The target is a bacterial DUF4442 domain-containing protein.

Target sequence: MNQYLKMFEQMGPEGFSAGVAQLAPYFSTIDPLVTEIRPGYCEAVLKNQKKVHNHLGCIHAIAMCNAAELVGGIATEVSTPDGTRWIPEGMKVEYLVKAKTDLVVKCEAEDIDFTQTGKIEVPVAAYNDEGVKCFTALITMNVKKE

Starting minibinder sequence: GERSPFQATEEEARRGVRDAFRQLGGTDALADAVWDEFKKNAEVKNPEAYFMALLRKHAPDGLFSPAQAKFLFYIIYFLYMVAVAR

Predicted structure:
Amino acid sequence: MNQYLKMFEQMGPEGFSAGVAQLAPYFSTIDPLVTEIRPGYCEAVLKNQKKVHNHLGCIHAIAMCNAAELVGGIATEVSTPDGTRWIPEGMKVEYLVKAKTDLVVKCEAEDIDFTQTGKIEVPVAAYNDEGVKCFTALITMNVKKE
Amino acid sequence: GERSPFQATEEEARRGVRDAFRQLGGTDALADAVWDEFKKNAEVKNPEAYFMALLRKHAPDGLFSPAQAKFLFYIIYFLYMVAVAR
Repeated sequence: MNQYLKMFEQMGPEGFSAGVAQLAPYFSTIDPLVTEIRPGYCEAVLKNQKKVHNHLGCIHAIAMCNAAELVGGIATEVSTPDGTRWIPEGMKVEYLVKAKTDLVVKCEAEDIDFTQTGKIEVPVAAYNDEGVKCFTALITMNVKKE
Repeated sequence: GERSPFQATEEEARRGVRDAFRQLGGTDALADAVWDEFKKNAEVKNPEAYFMALLRKHAPDGLFSPAQAKFLFYIIYFLYMVAVAR
């Protein structure tokens, strides 16, 4: 079992999310709550709160990008084989609907082959409280052998 | 591109432990003392109980509330698993 999967099982959503935020302080700016992790999948809540709002009172585009990197990164980490490492190299994003509620941010990558080396595209999407997709990202991850 | 945020050197993990202790009124020295011992024996049946014993050994009584001690356990265990246990 991947070490991050073990950590999530042992610590639960709140403990795991606190650890991630401490390791990578910029992730703490969105107060992330990682709610599910499995191979090829990660899910987190991006809370609708004033500190992540833009000037219109919607969740800021960059806060959504932050959440996408978090969720896409965790999914990649738990899906890549032992003896490999990965680096995010870029991200293409689309803003589809104004984000005015808490968002559920999901990386659904069950069909992606993480055993290959080189560049892979990791998809992330965020959904409002009506299940409407507000945001998408495609993250370019470069997978290398250690 | 920057290195993955889910990979850390031991030095980076130590800084993260120090930061967590300082946020709650601890010191770098206290953080280091607990970290140095925790990482040697974290592979026990109950790492939380082990951590709490290390806090009692090194920290003044009452410095951390039970909730604060639990938070510190989450941080130190996470950073140990990321940076040391491989």

All structures and changes in binding described here come from computation, and none was measured.

## Glu2Asp

In the starting sequence, our working design, Glu2 lies in the N-terminal loop and grazes the target's Ile87 and Pro88. Shortening it to aspartate is predicted to be harmless. Asp2 only brushes target Arg85 and Ile87, so the length of this acid seems to matter little. Glu2 stays.

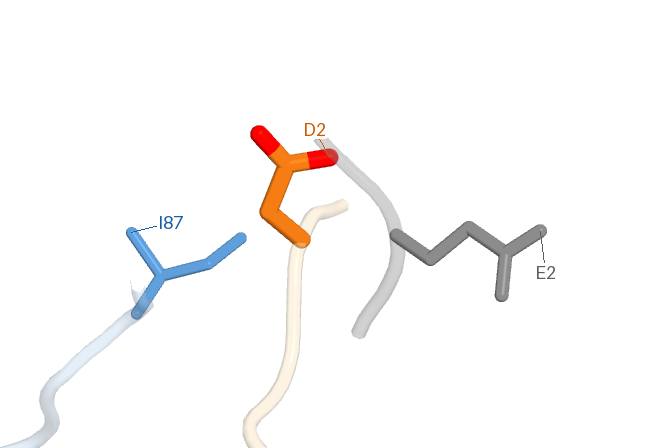
Glu2Asp beside target Ile87, with the old binder laid onto the new pose, the old side chain gray, the new one orange and the target blue. These views use one predicted model apiece and draw its polar contacts as dashes; the text counts only contacts that most of the models share.

## Gln23Ile

Gln23, in the binder's first helix, lightly touches target Gln22. With isoleucine here, predicted affinity falls. Ile23 finds no steady partner, and a branched, nonpolar side chain probably suits this polar edge less well than a long, flexible one that can hydrogen-bond. The edit is dropped.

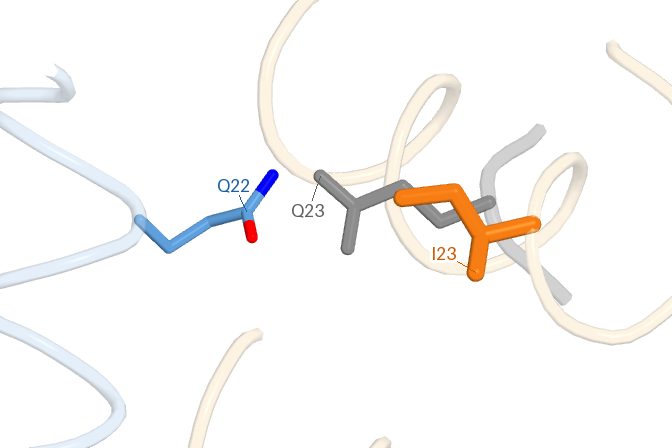
Gln23Ile near target Gln22.

## Lys40Glu

This edit reverses a charge in the binder's second helix, where Lys40 has no lasting contact with the target. Predicted affinity holds steady. Glu40 is just as detached, which likely explains the indifference, and the working design keeps lysine.

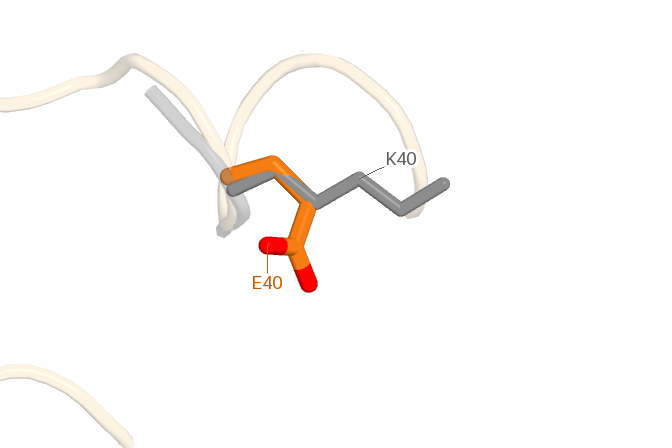
Lys40Glu, with no target residue close enough to draw.

## Ile75Glu

Ile75, in the binder's fourth helix, rests against target Ala18 and Gln22. Glutamate in its place is predicted to destabilize the complex severely. The variant cannot be placed on the target with confidence, so its contacts are unknown. Pressing a charge against a largely nonpolar stretch of helix would plausibly cost hydration and give little back. Ile75 stays.

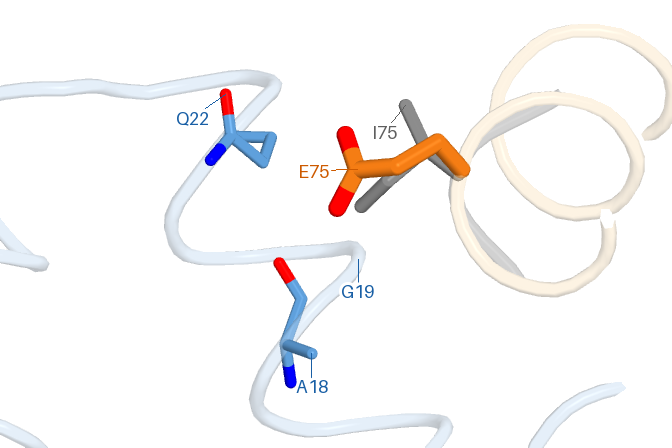
Ile75Glu with target Ala18, Gly19 and Gln22.

## Gln23Arg

Binder Gln23, with its faint contact to target Gln22, now becomes arginine. The edit is predicted to be harmless. Arg23 hydrogen-bonds to Gln22, though a bond that competes with water may be worth little. Set beside Gln23Ile, this suggests that long, polar side chains suit the position. Glutamine is retained.

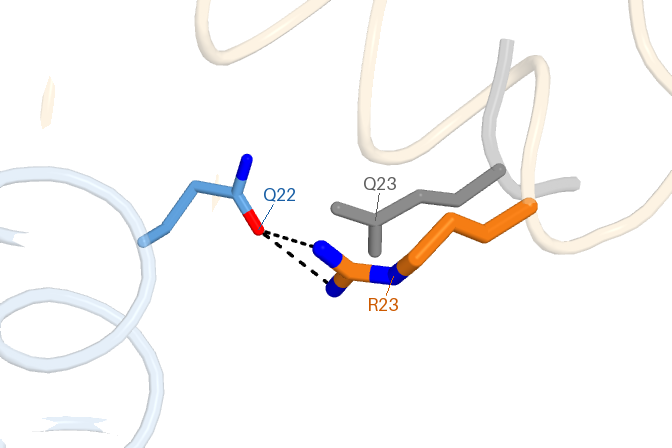
Gln23Arg next to target Gln22.

## Val82Pro

Near the end of the binder's fourth helix, Val82 packs against target Tyr4 and Met7. Proline here is predicted to be harmful. Pro82 meets target Gln3 instead and the binder shifts, its Tyr74 moving from target Gly15 toward Gln10 and its Ile75 leaving target Ala18. Proline lacks the backbone NH that a helix uses, so distortion may add to the lost packing. The variant is discarded.

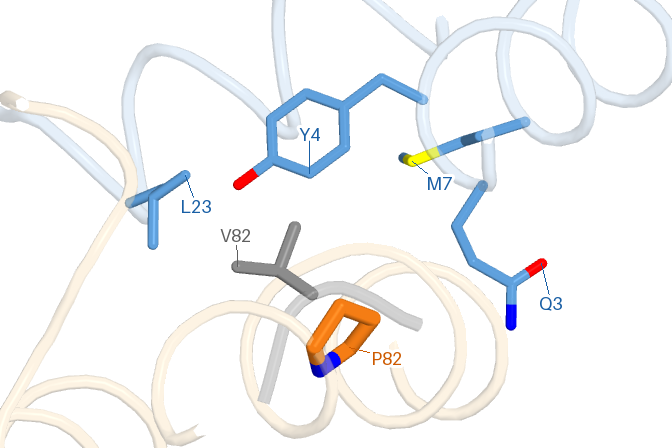
Val82Pro among target Gln3, Tyr4, Met7 and Leu23.

## Gln68Leu

Gln68 belongs to the binder's fourth helix and has no steady partner on the target. When it becomes leucine, predicted affinity falls. Leu68 makes no regular contact either, so the interface offers no clear explanation; the cause may lie within the binder's own fold. Gln68 stays.

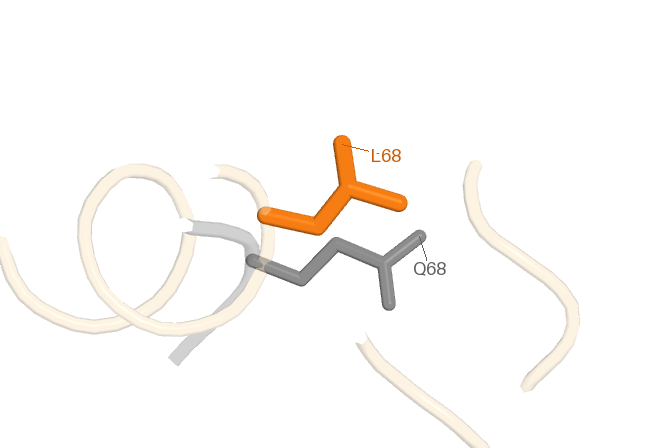
Gln68Leu, with no target residue near enough to show.

## Ala85Met

Ala85, next to the binder's C-terminus, just reaches target Gln3. Enlarging it to methionine leaves predicted affinity about where it was. Met85 still only skims Gln3, apparently finding no pocket for its extra length, and the edit is not kept.

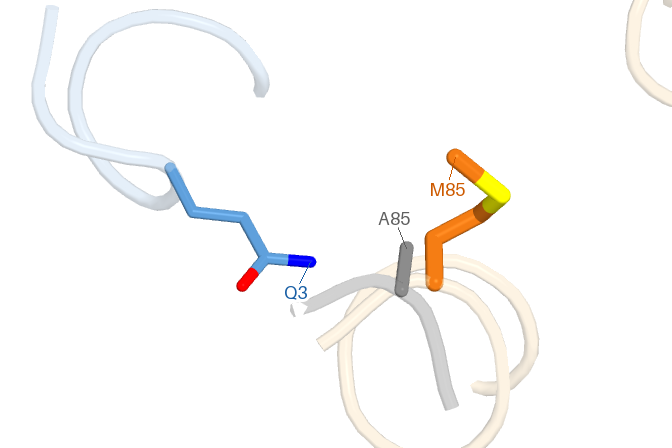
Ala85Met beside target Gln3.

## Phe6Val

From the binder's N-terminal loop, Phe6 nestles among target Tyr4, Val20, Gly73, Ile74, Glu77 and Trp86, while its backbone hydrogen-bonds to Tyr4. Replacing it with valine is predicted to be very harmful. No reliable bound arrangement emerges. Valine is probably too small to fill a pocket that takes a whole aromatic ring, leaving the loop without an anchor. Phe6 stays.

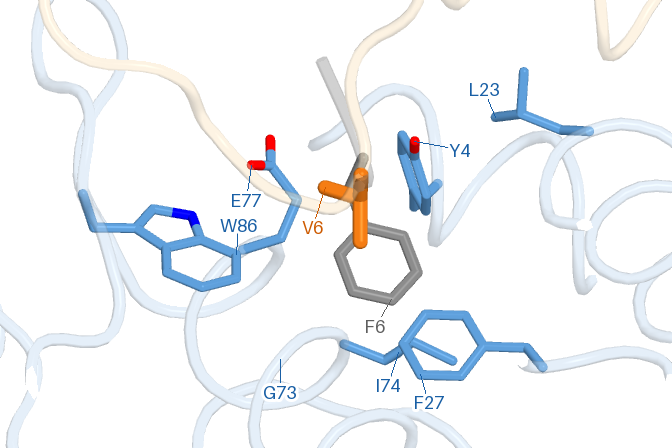
Phe6Val amid target Tyr4, Leu23, Phe27, Gly73, Ile74, Glu77 and Trp86.

## Val82Ile

This edit adds one carbon to binder Val82, which lies against target Tyr4 and Met7. It is predicted to be harmless. Unlike proline, Ile82 preserves both contacts, and it also reaches target Leu23. The site seems to accept either branched hydrophobic residue without rewarding the larger, so valine remains.

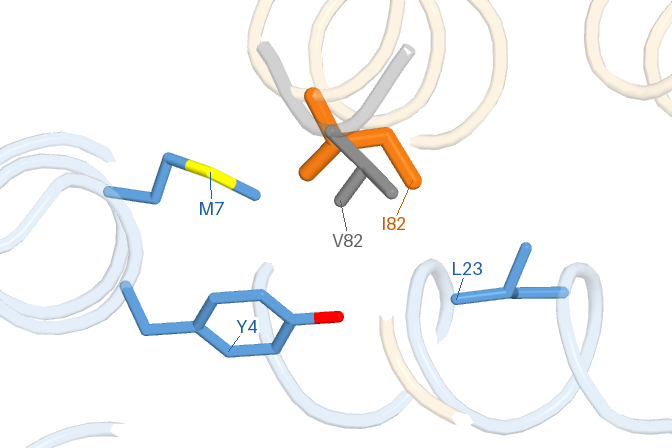
Val82Ile with target Tyr4, Met7 and Leu23.

## Leu79Ala

Leu79, in the binder's fourth helix, leans on target Leu23. Trimming it to alanine makes little difference to predicted affinity. Ala79 still touches Leu23, suggesting that the outer part of the leucine contributes little. The working design is unchanged.

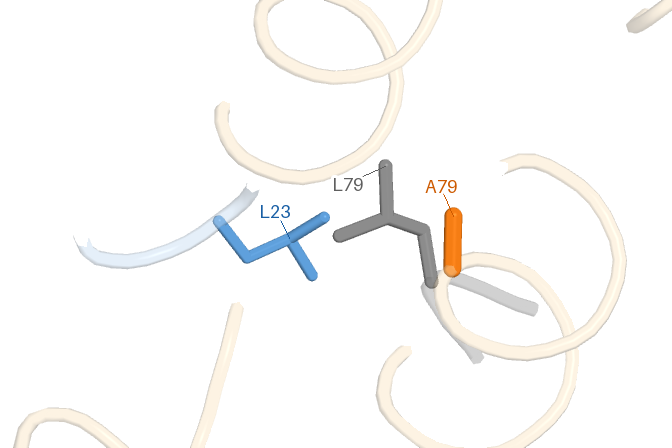
Leu79Ala against target Leu23.

## Glu2Arg

Binder Glu2, loosely touching target Ile87 and Pro88, takes the opposite charge. The predicted effect is neutral. Arg2 lies against Ile87, but since glutamate, aspartate and arginine fare alike, neither charge nor length appears important here. Glu2 stays.

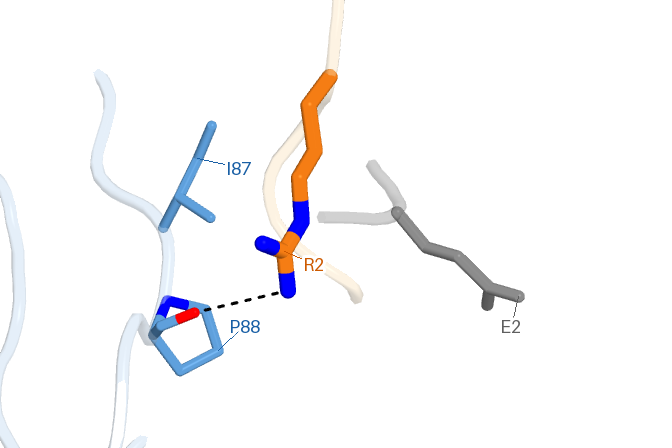
Glu2Arg near target Ile87 and Pro88, with the old binder laid onto the new pose.

## Phe78Val

Phe78 projects from the binder's fourth helix into a hydrophobic patch formed by target Met7, Met11, Phe16, Gly19, Val20 and Leu23. Valine here is predicted to destabilize the complex. Val78 no longer reaches Phe16 or Val20, and the binder's nearby Ile75 and Leu79 lose touch with target Ala18 and Leu23, respectively. The smaller side chain likely leaves the floor of the patch uncovered, and the edit is rejected.

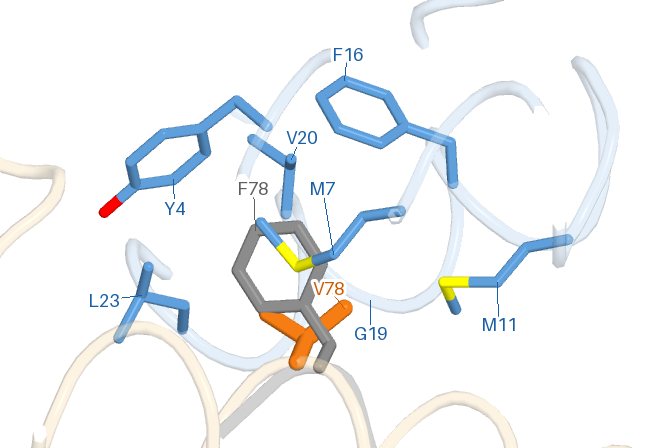
Phe78Val among target Tyr4, Met7, Met11, Phe16, Gly19, Val20 and Leu23.

## Ala20Pro

Ala20, in the binder's first helix, grazes target Gln22. With proline in its place, predicted affinity rises. Pro20 also touches Gln22 only lightly. Elsewhere, binder Glu2 settles on target Ile87 and binder Phe6 trades target Val20 for Phe27, but similar shifts occur in variants that gain nothing. The contacts thus leave the result unexplained, although proline might reshape the helix favorably. Ala20Pro joins the working design.

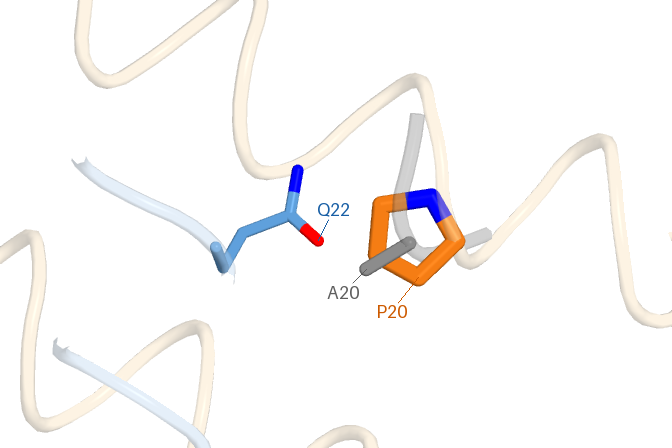
Ala20Pro next to target Gln22.

## Phe6Ile

In the updated working design, Phe6 contacts target Tyr4, Phe27, Gly73, Ile74, Glu77 and Trp86. On its replacement by isoleucine, predicted affinity falls steeply. Ile6 keeps the backbone hydrogen bond to Tyr4 and much of the packing, but loses Phe27 and Gly73. Together with Phe6Val, this implies that hydrophobicity alone is insufficient and that the pocket favors the reach and flat shape of the ring. Phe6 is retained.

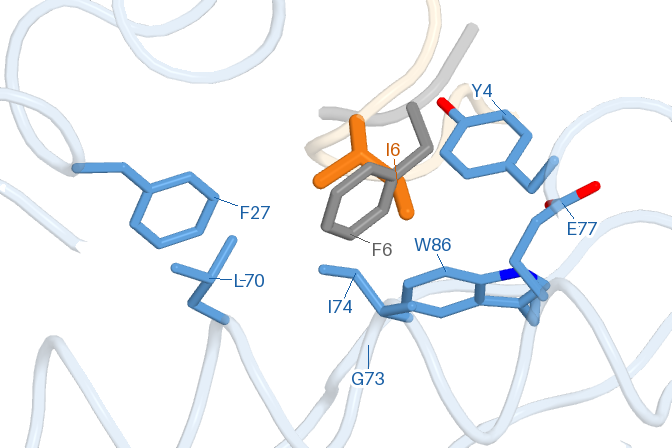
Phe6Ile surrounded by target Tyr4, Phe27, Leu70, Gly73, Ile74, Glu77 and Trp86.

## Gly16Leu

Gly16, in the binder's first helix, hydrogen-bonds through its backbone to target Gln22. Leucine here is predicted to stabilize the complex. Leu16 keeps that bond and adds packing against target Leu23, while the binder's Glu2 and Ser4 gain hydrogen bonds to target Arg85 and Trp86, respectively. Covering more nonpolar surface is a likely reason for the gain, and leucine also favors a helix more than glycine does. The edit is carried forward with Ala20Pro.

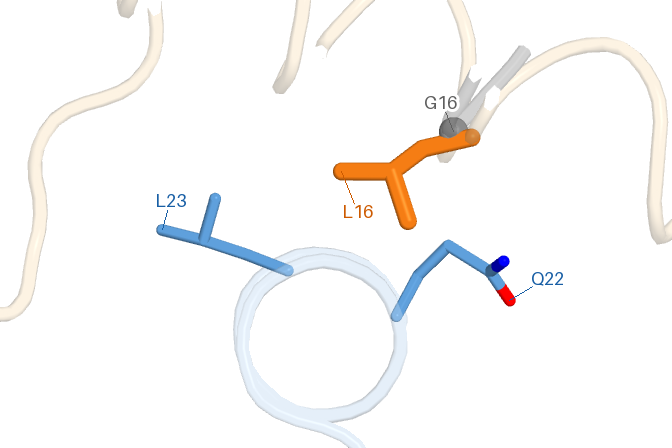
Gly16Leu with target Gln22 and Leu23.

## Phe71Arg

Phe71, in the binder's fourth helix, covers target Ala18. Swapping it for arginine is predicted to be harmless. Arg71 hardly touches Ala18, so that contact appears dispensable. Unlike binder position 75, this site may be open enough for a charge to stay in water. Phe71 remains.

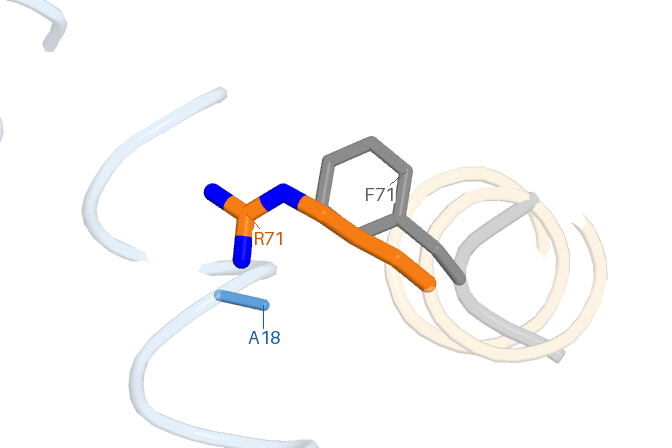
Phe71Arg beside target Ala18.

## Pro5Ile

In the working design's N-terminal loop, Pro5 sits against target Trp86 and Pro88. The change to isoleucine is predicted to be harmful. Ile5 contacts target Phe27 instead, and binder Ser4 loses its hydrogen bond to the backbone of Trp86. Proline's rigid ring probably holds the loop in a shape that fits this target strand, and it stays.

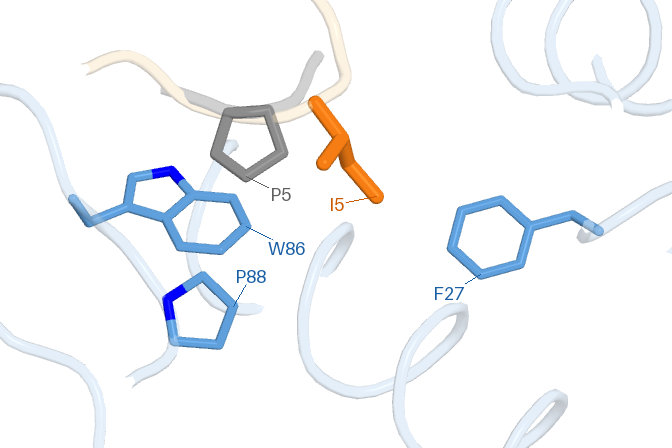
Pro5Ile near target Phe27, Trp86 and Pro88.

## Ile76Phe

Ile76 lies in the binder's fourth helix without any steady target contact. Phenylalanine here leaves predicted affinity essentially unchanged. Phe76 does not engage the target either, and although binder Phe71 slips off target Ala18, that contact already looked dispensable. The edit is not adopted.

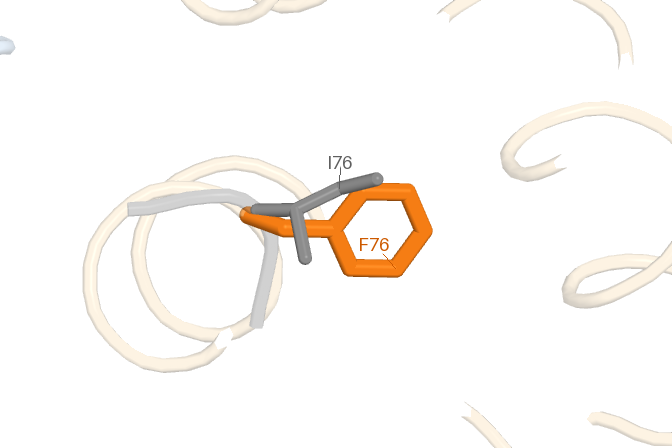
Ile76Phe, with no target residue within drawing range.

## The final design

The best design overall carries Gly16Leu + Ala20Pro. Its predicted affinity is far above that of the starting design, and its interface is modelled with confidence.

Final sequence: GERSPFQATEEEARRLVRDPFRQLGGTDALADAVWDEFKKNAEVKNPEAYFMALLRKHAPDGLFSPAQAKFLFYIIYFLYMVAVAR

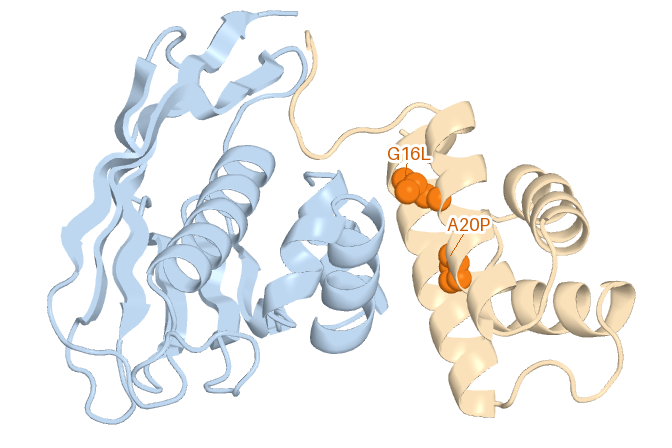
The final complex, with the target pale blue, the binder pale orange and the side chains that differ from the start as orange spheres.

## What this target wants from a binder

The predictions favor two aromatic anchors on the binder. Phe6 fills the pocket around target Tyr4, Phe27, Gly73, Ile74 and Trp86, with Pro5 apparently shaping the loop that presents it. Phe78 covers the patch around target Met7, Met11, Phe16 and Val20.

Along the binder's fourth helix, they favor isoleucine at 75, against target Ala18 and Gln22, and valine or isoleucine at 82, against target Met7. The binder's Tyr74, Tyr77 and Met81 also line this face, but their importance is untested. In the first helix, the preferred residues are leucine at 16, reaching target Leu23, proline at 20, for reasons that remain unclear, and a long polar residue at 23. Binder positions 2, 40, 71, 76, 79 and 85 tolerate the substitutions tried, with no predicted gain.

The changes to avoid in the binder, by these predictions, are smaller aliphatic residues at either anchor, a negative charge at 75, proline at 82, isoleucine at 5 or 23, and leucine at 68.